Recognition of a Rieske domain-containing protein by a nanobody

An aspartate sits in a loop just past the end of a strand, next to an arginine. It is the most distinctive residue of a site that also offers a second arginine, nonpolar side chains and open stretches of backbone. The target is a Rieske domain-containing protein from Gammaproteobacteria, and the binder is a nanobody. All structures and binding outcomes here are computed predictions, with no assay behind them.

Target sequence: MPLDRSEEAVDSECAGQWQRLCSIDELVPDAGVTAWCRGEQIALFLLPAGSELSIYALANGDPFSGANVIGRGIVGDIAAQPVVASPLYKQHFRLADGRCIESPEIALRTWPVRLRDGWVEIDMHS

Starting nanobody: QVQLVESGGGVVQPGRSLRLSCAASGFTSDIDYEGWYRQAPGKQRELVASIIIGEGTINYADSVKGRFTISRDNSKNTMYLQMNSLKPEDTAVYYCATQENLSYYGVIYWGQGTQVTVSS

Backbone model:
Amino acid sequence: MPLDRSEEAVDSECAGQWQRLCSIDELVPDAGVTAWCRGEQIALFLLPAGSELSIYALANGDPFSGANVIGRGIVGDIAAQPVVASPLYKQHFRLADGRCIESPEIALRTWPVRLRDGWVEIDMHS
Amino acid sequence: QVQLVESGGGVVQPGRSLRLSCAASGFTSDIDYEGWYRQAPGKQRELVASIIIGEGTINYADSVKGRFTISRDNSKNTMYLQMNSLKPEDTAVYYCATQENLSYYGVIYWGQGTQVTVSS
């Protein structure tokens, strides 16, 4: 179940923080995919590099435009750090912590995310 | 730098056994998840078996339950997969996968793979 719209009943009962969000097969290498979980629009990024596979989860809302477009942004690197460029105003956000390069006081919300048994899990309580 | 080295693959007849090893090194934090995956020609990579290290939780794909056993030697940072009663359907490249306990985003590491071929 890639979108968990039944989570309202789980919040008070979930002592563990990790929730299954989607299969790894639903992600596109070097690109963003938008997901919905517990009322949040989440941009997921899958970045393969050799024998490594990194997964990032950021808010899909662009704080400069108000549009939900981060998952459609272009992935790149600035100073050897993976970033996503918003498609509207071209600000760059670091994937690891969401911080905007051009305006360092601004950051996208990020969530811890991991791979377990072929599934992307997310920690929405952080 | 992180390295995962698989070994123990080969060609065997149906009903025989193989033991795969995955030696892990170069991690800067604790490993909290290890798994064996396999990929047959034309198919997607699929889970075979996994260990969540802190909990000791072990998970197996239904197709291998009762035949395969995953285990770990913590002193050597080495994971094993004992594969008994092998079938032609088990033919695949087997990959080990390891994940560090990171707090911000997920990074999983893969080995280069070891071929297992089960044929008469």

Numbering runs sequentially along each chain and follows no antibody scheme. In the starting design, the first baseline, the target's D117 is surrounded by the binder's Y33, Y37, L47, S50 and N59, while the target's R116 forms a salt bridge with the binder's D32. The binder's third complementarity-determining region, CDR3, lies along the target strand from E52 to Y56.

Once N59R is introduced in CDR2, the interaction with the target is predicted to weaken. The asparagine hydrogen-bonds to the target's D117, whereas the arginine design has no reliably placed complex. A positive charge might seem to suit an aspartate, but the longer side chain may not fit where the short amide does. The baseline stands.

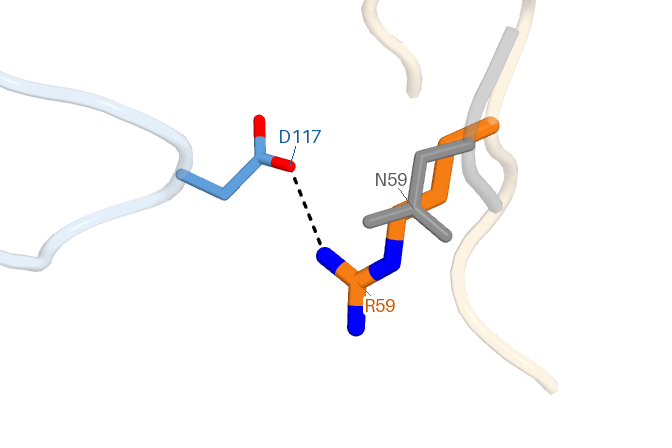
N59R beside the target's D117, with the old side chain in gray, the new one in orange and the target in blue. Only one of the repeated predictions is pictured each time, with dashes for its possible hydrogen bonds; the text counts only contacts that most of the models share.

Should Y105W and I108L be made together, recognition of the target is expected to deteriorate. The binder's Y105 rests against the target's Y56 and A96, and I108 against the target's L53 and L115. With both changed, the binding geometry becomes uncertain. The larger ring may be hard to accommodate, but this design cannot separate the mutations, and the pair is set aside.

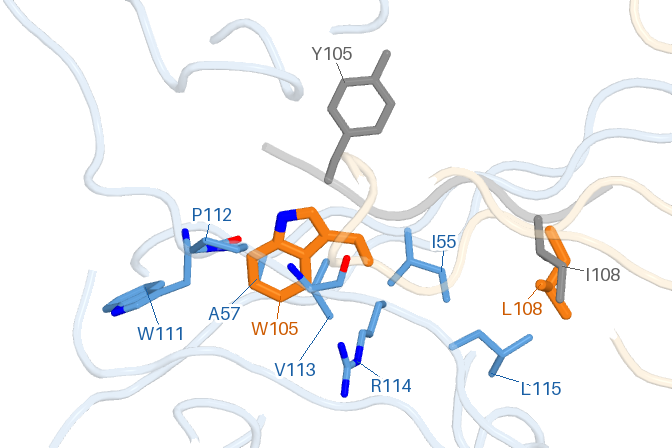
Y105W and I108L, laid onto the baseline pose, among target residues including I55, V113 and L115.

For Y33F in CDR1, the model expects binding to fall. The tyrosine lies against the target's R116 and D117 and hydrogen-bonds to both the side chain and the backbone of D117. Phenylalanine keeps the ring without the hydroxyl, and no dependable pose emerges, which suggests that the hydroxyl helps anchor the binder. Y33 stays.

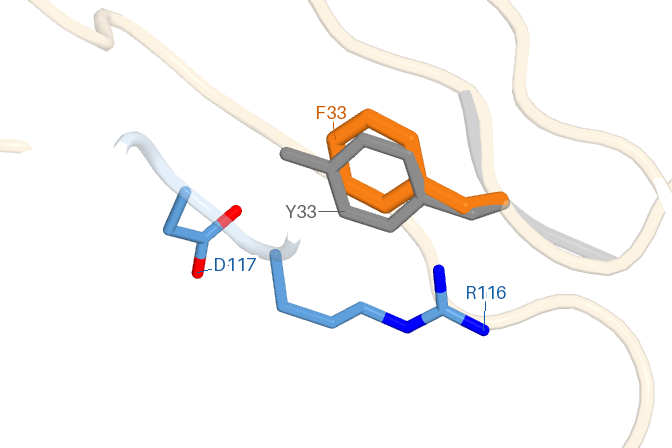
Y33F, superimposed on the baseline pose, with the target's R116 and D117.

Once Y104S is introduced in CDR3, the predicted interaction strengthens. The tyrosine only grazes the target's A96, W111, P112 and V113, and serine keeps a light touch on all but V113. A bulky ring that makes so little contact may hinder the loop from settling. This design becomes the baseline.

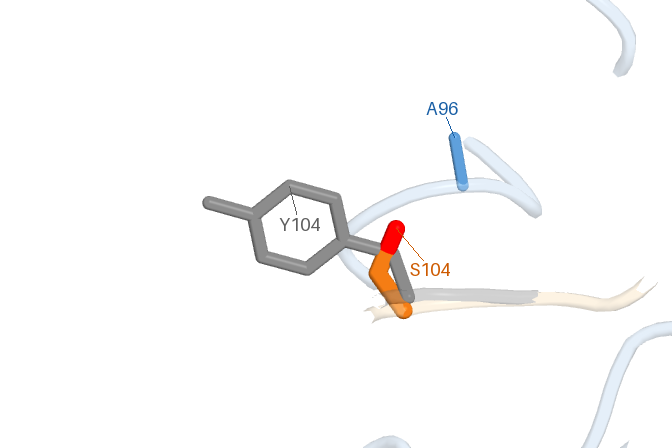
Y104S next to the target's A96.

Should I52A be made in CDR2, recognition is predicted to improve. The isoleucine has no consistent contact with the target, while alanine brushes the target's R116, and the binder's E55 gains a salt bridge to the target's R114. Trimming the side chain plausibly lets CDR2 approach the arginines. I52A joins Y104S in the baseline.

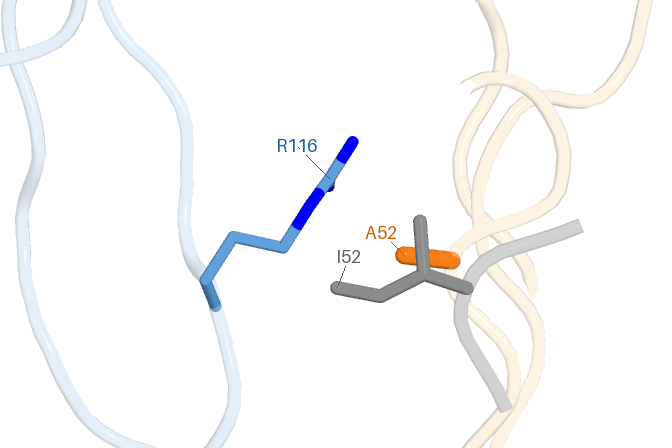
I52A near the target's R116.

For S104Y, which restores the tyrosine, the model expects binding to fall. The ring again skims the target's A96, W111, P112 and V113, and the binder's Y33 loses its packing against the target's D117. Serine is thus preferred in both backgrounds, perhaps because bulk here shifts the seating of the whole nanobody. S104 is retained.

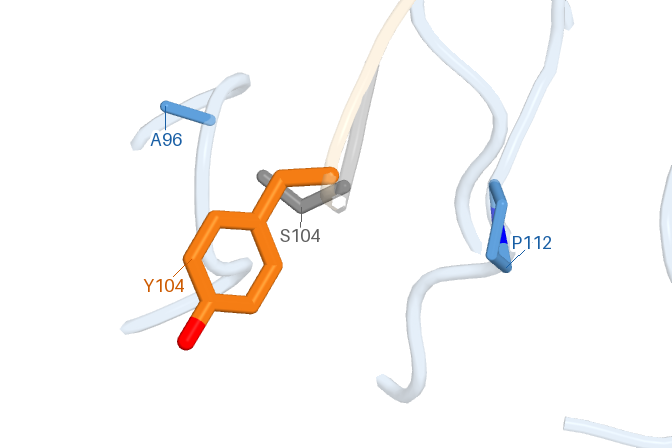
S104Y with the target's A96 and P112.

Once Y33D is introduced, the modelled interaction weakens greatly. The aspartate forms a salt bridge with the target's R116 but gives up all of the tyrosine's contacts with D117, whose negative charge it shares. The binder's E55 switches from the target's R114 to R116, and the binder's G106 loses its backbone bond to the target's V113. The new ion pairs apparently cannot repay these losses, and the baseline is unchanged.

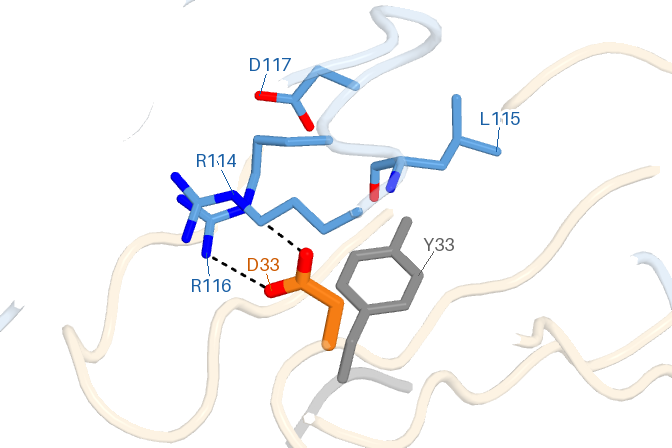
Y33D against the target's R114, L115, R116 and D117.

Should L102R and I108L be made together, recognition is expected to improve. Position 102 has no settled contact with the target before or after. L108 keeps the backbone hydrogen bond to the target's L53 and the packing against L115, though it no longer leans on L53. Meanwhile the binder's V107 comes to rest on the target's E52, and the binder's Y37 regains a hydrogen bond to the backbone of the target's D117. CDR3 may sit more comfortably, but neither mutation can be credited alone. Both enter the baseline.

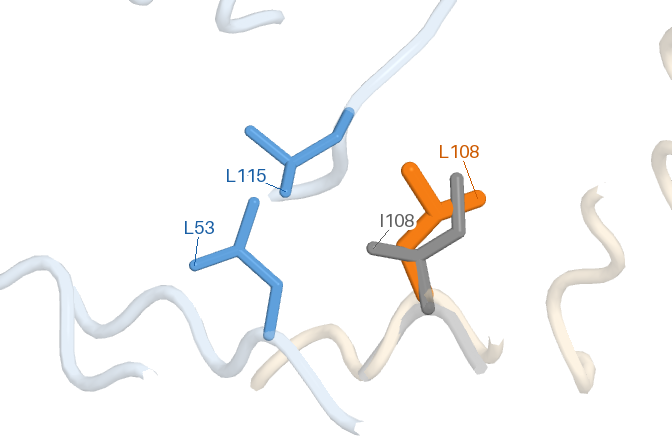
I108L with the target's L53 and L115.

For G106K, the model expects binding to fall steeply. The glycine's backbone hydrogen-bonds to the backbones of the target's I55 and V113, and the lysine design cannot be placed with confidence. So close an approach of main chains probably leaves no room for a long side chain. G106 is kept.

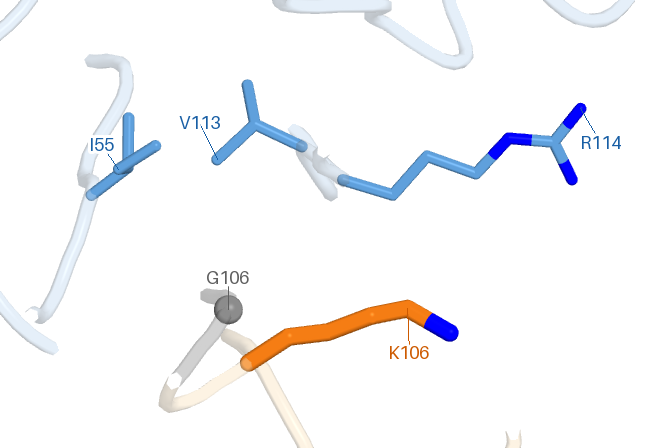
G106K beside the target's I55, V113 and R114.

Once S50N and L108N are introduced, the computed interaction weakens sharply. The binder's S50 hydrogen-bonds to the target's D117, and L108 covers the target's L115. The new design yields no trustworthy pose. One asparagine could crowd the aspartate and the other could put a polar group on a nonpolar patch, but their shares are unknown. Neither is carried forward.

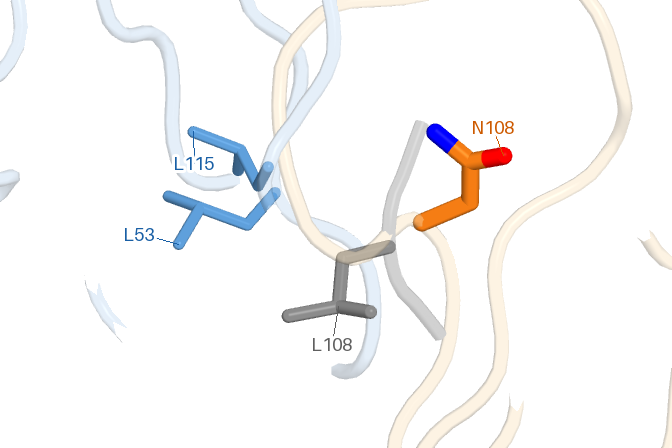
L108N, laid onto the baseline pose, with the target's L53 and L115.

Should D32E and Y33R be made together, recognition is predicted to deteriorate severely. E32 forms salt bridges with the target's R114 and R116, and R33 with the target's D117. However, the backbone bond from position 32 to R116 and the tyrosine's bond to the D117 backbone disappear, and R33 brings its positive charge close to that of R116. Repulsion and lost hydrogen bonds may outweigh the added salt bridges. The baseline keeps D32 and Y33.

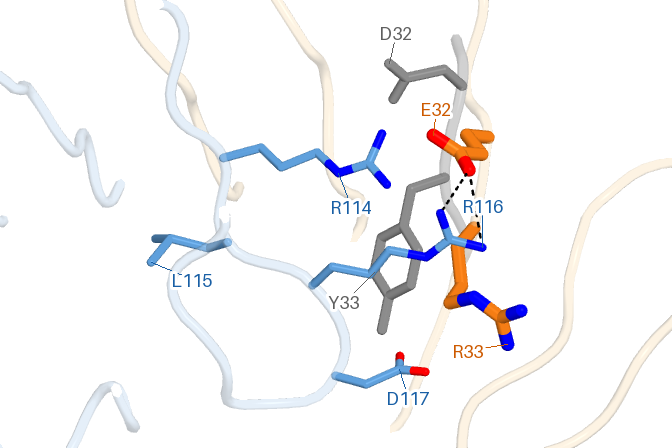
D32E and Y33R facing the target's R114, L115, R116 and D117.

For D32Y with Y105F, the model expects a large fall in binding. The first mutation removes the charge that pairs with the target's R116, and the second takes the hydroxyl from the ring lying on the target's Y56 and A96. The lost charge is a plausible cause, but the pose is uncertain and neither mutation is tested alone. Both are dropped.

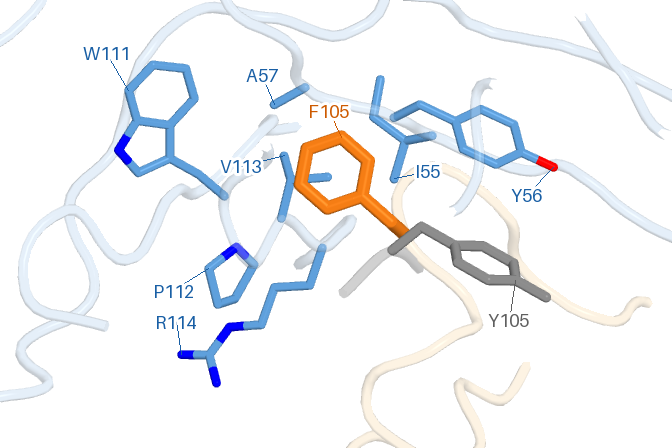
Y105F, superimposed on the baseline pose, among target residues including Y56, W111 and P112.

Once Y33K is introduced, the interaction is predicted to become far weaker. The tyrosine's fit against the target's R116 and D117 gives way to an ill-defined complex. Lysine could in principle pair with the aspartate, but it lacks the ring and would probably be repelled by the arginine. The baseline holds.

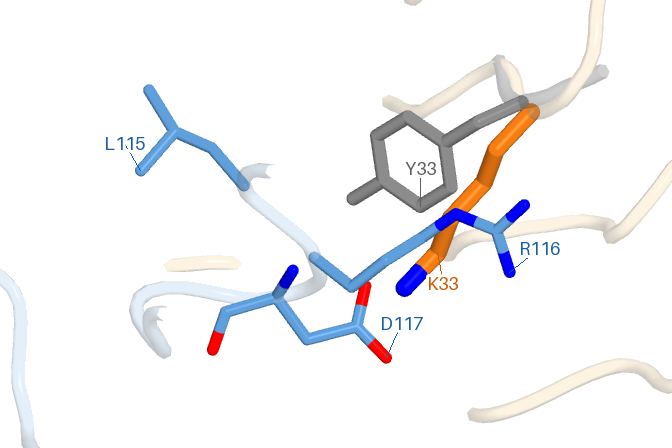
Y33K, laid onto the baseline pose, with the target's L115, R116 and D117.

Should E55G be made in CDR2, recognition is expected to deteriorate greatly. In this baseline the glutamate only brushes the target's R114 and R116, and glycine makes no lasting contact. Such light contacts do not explain so large an effect. Longer-range attraction to the arginines may matter, or glycine may loosen the loop. E55 remains.

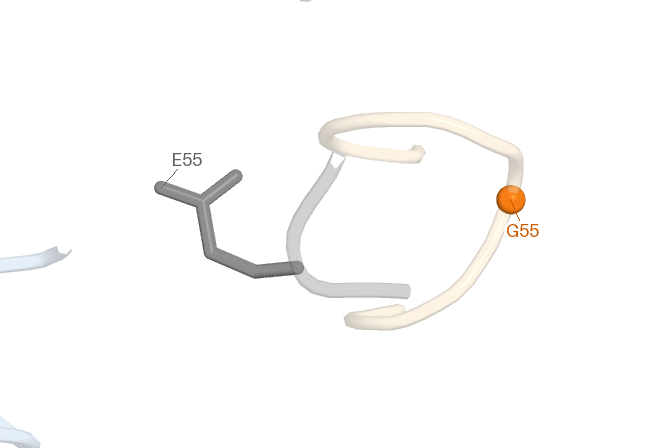
E55G, with the baseline binder laid onto the new pose and no target residue near enough to draw.

For A52E with G106K, the model expects binding to fall sharply. The binder's A52 lies just within reach of the target's R116, and G106 bonds to the target's I55 and V113, but the new design finds no convincing placement. Since G106K alone causes a large predicted loss, little can be concluded about A52E. Neither is adopted.

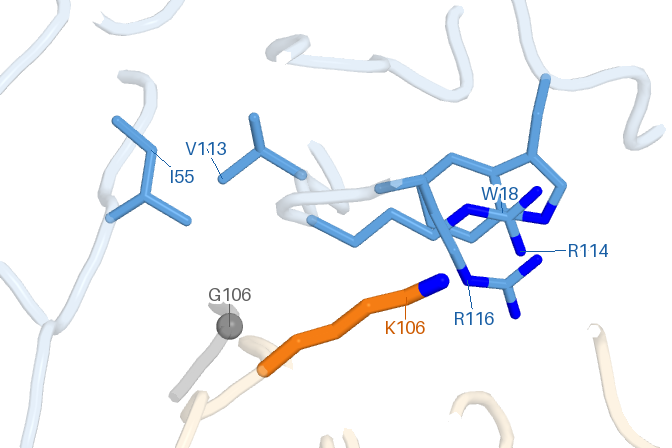
G106K, superimposed on the baseline pose, near the target's W18, I55, V113, R114 and R116.

Once Y33L is introduced, the modelled interaction weakens greatly. Leucine still lies against the target's R116 but neither packs against nor hydrogen-bonds to D117. The binder's Y37 also loses its bond to that aspartate's backbone, although the binder's N59 gains some packing there. Nonpolar bulk alone appears insufficient, and the tyrosine stays.

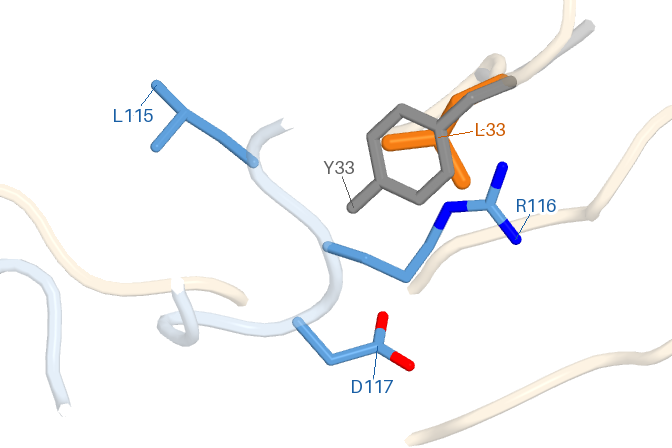
Y33L with the target's L115, R116 and D117.

Should V107Y be made in CDR3, recognition is predicted to deteriorate severely. Valine rests on the target's E52, and tyrosine keeps that contact while also reaching the target's S54. The contacts do not account for the loss, though a large ring might strain the neighboring backbone pairing. V107 is retained.

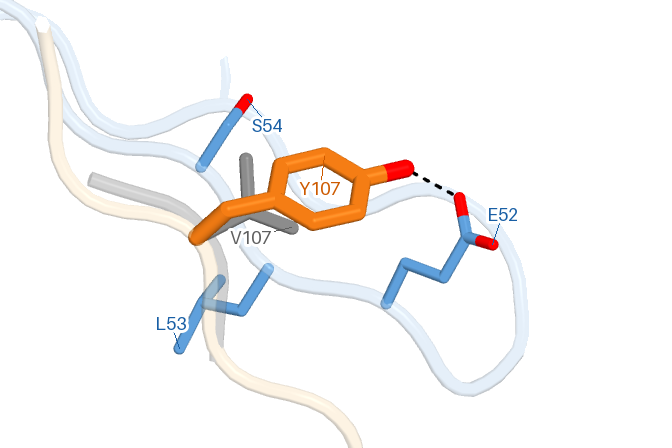
V107Y along the target's E52, L53 and S54.

The best design overall carries I52A, L102R, Y104S and I108L. It is predicted to bind far better than the starting nanobody, with a confidently modelled interface in which the binder's S104 also hydrogen-bonds to the backbone of the target's A96.

Final nanobody: QVQLVESGGGVVQPGRSLRLSCAASGFTSDIDYEGWYRQAPGKQRELVASIAIGEGTINYADSVKGRFTISRDNSKNTMYLQMNSLKPEDTAVYYCATQENRSSYGVLYWGQGTQVTVSS

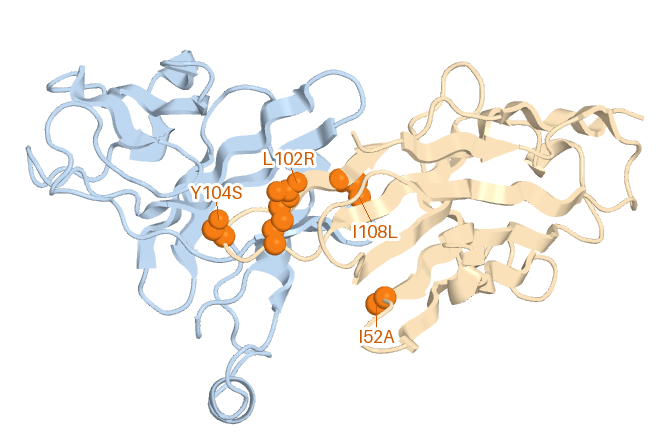
The whole final complex, with the target in pale blue, the binder in pale orange and the side chains that differ from the start as orange spheres.

The predictions favor a binder that surrounds the target's D117 with neutral hydrogen-bonding side chains, here Y33, Y37, S50 and N59, with L47 packed alongside. Position 33 does best as tyrosine, probably because a ring with a hydroxyl can serve both R116 and D117 on the target, whereas a charge that attracts one repels the other. Near the target's R114 and R116, the favored binder keeps the acidic D32 and E55 and has a small alanine at 52.

In CDR3, the predictions favor close backbone pairing with the target's L53, I55 and V113. The best design achieves it with glycine at 106, compact side chains at 104 and 107, tyrosine at 105 against the target's Y56 and A96, and an aliphatic residue at 108 against the target's L115. The predictions disfavor long or bulky side chains at binder positions 59, 104, 106 and 107, and any trade of the hydrogen bonds around the target's D117 for extra salt bridges.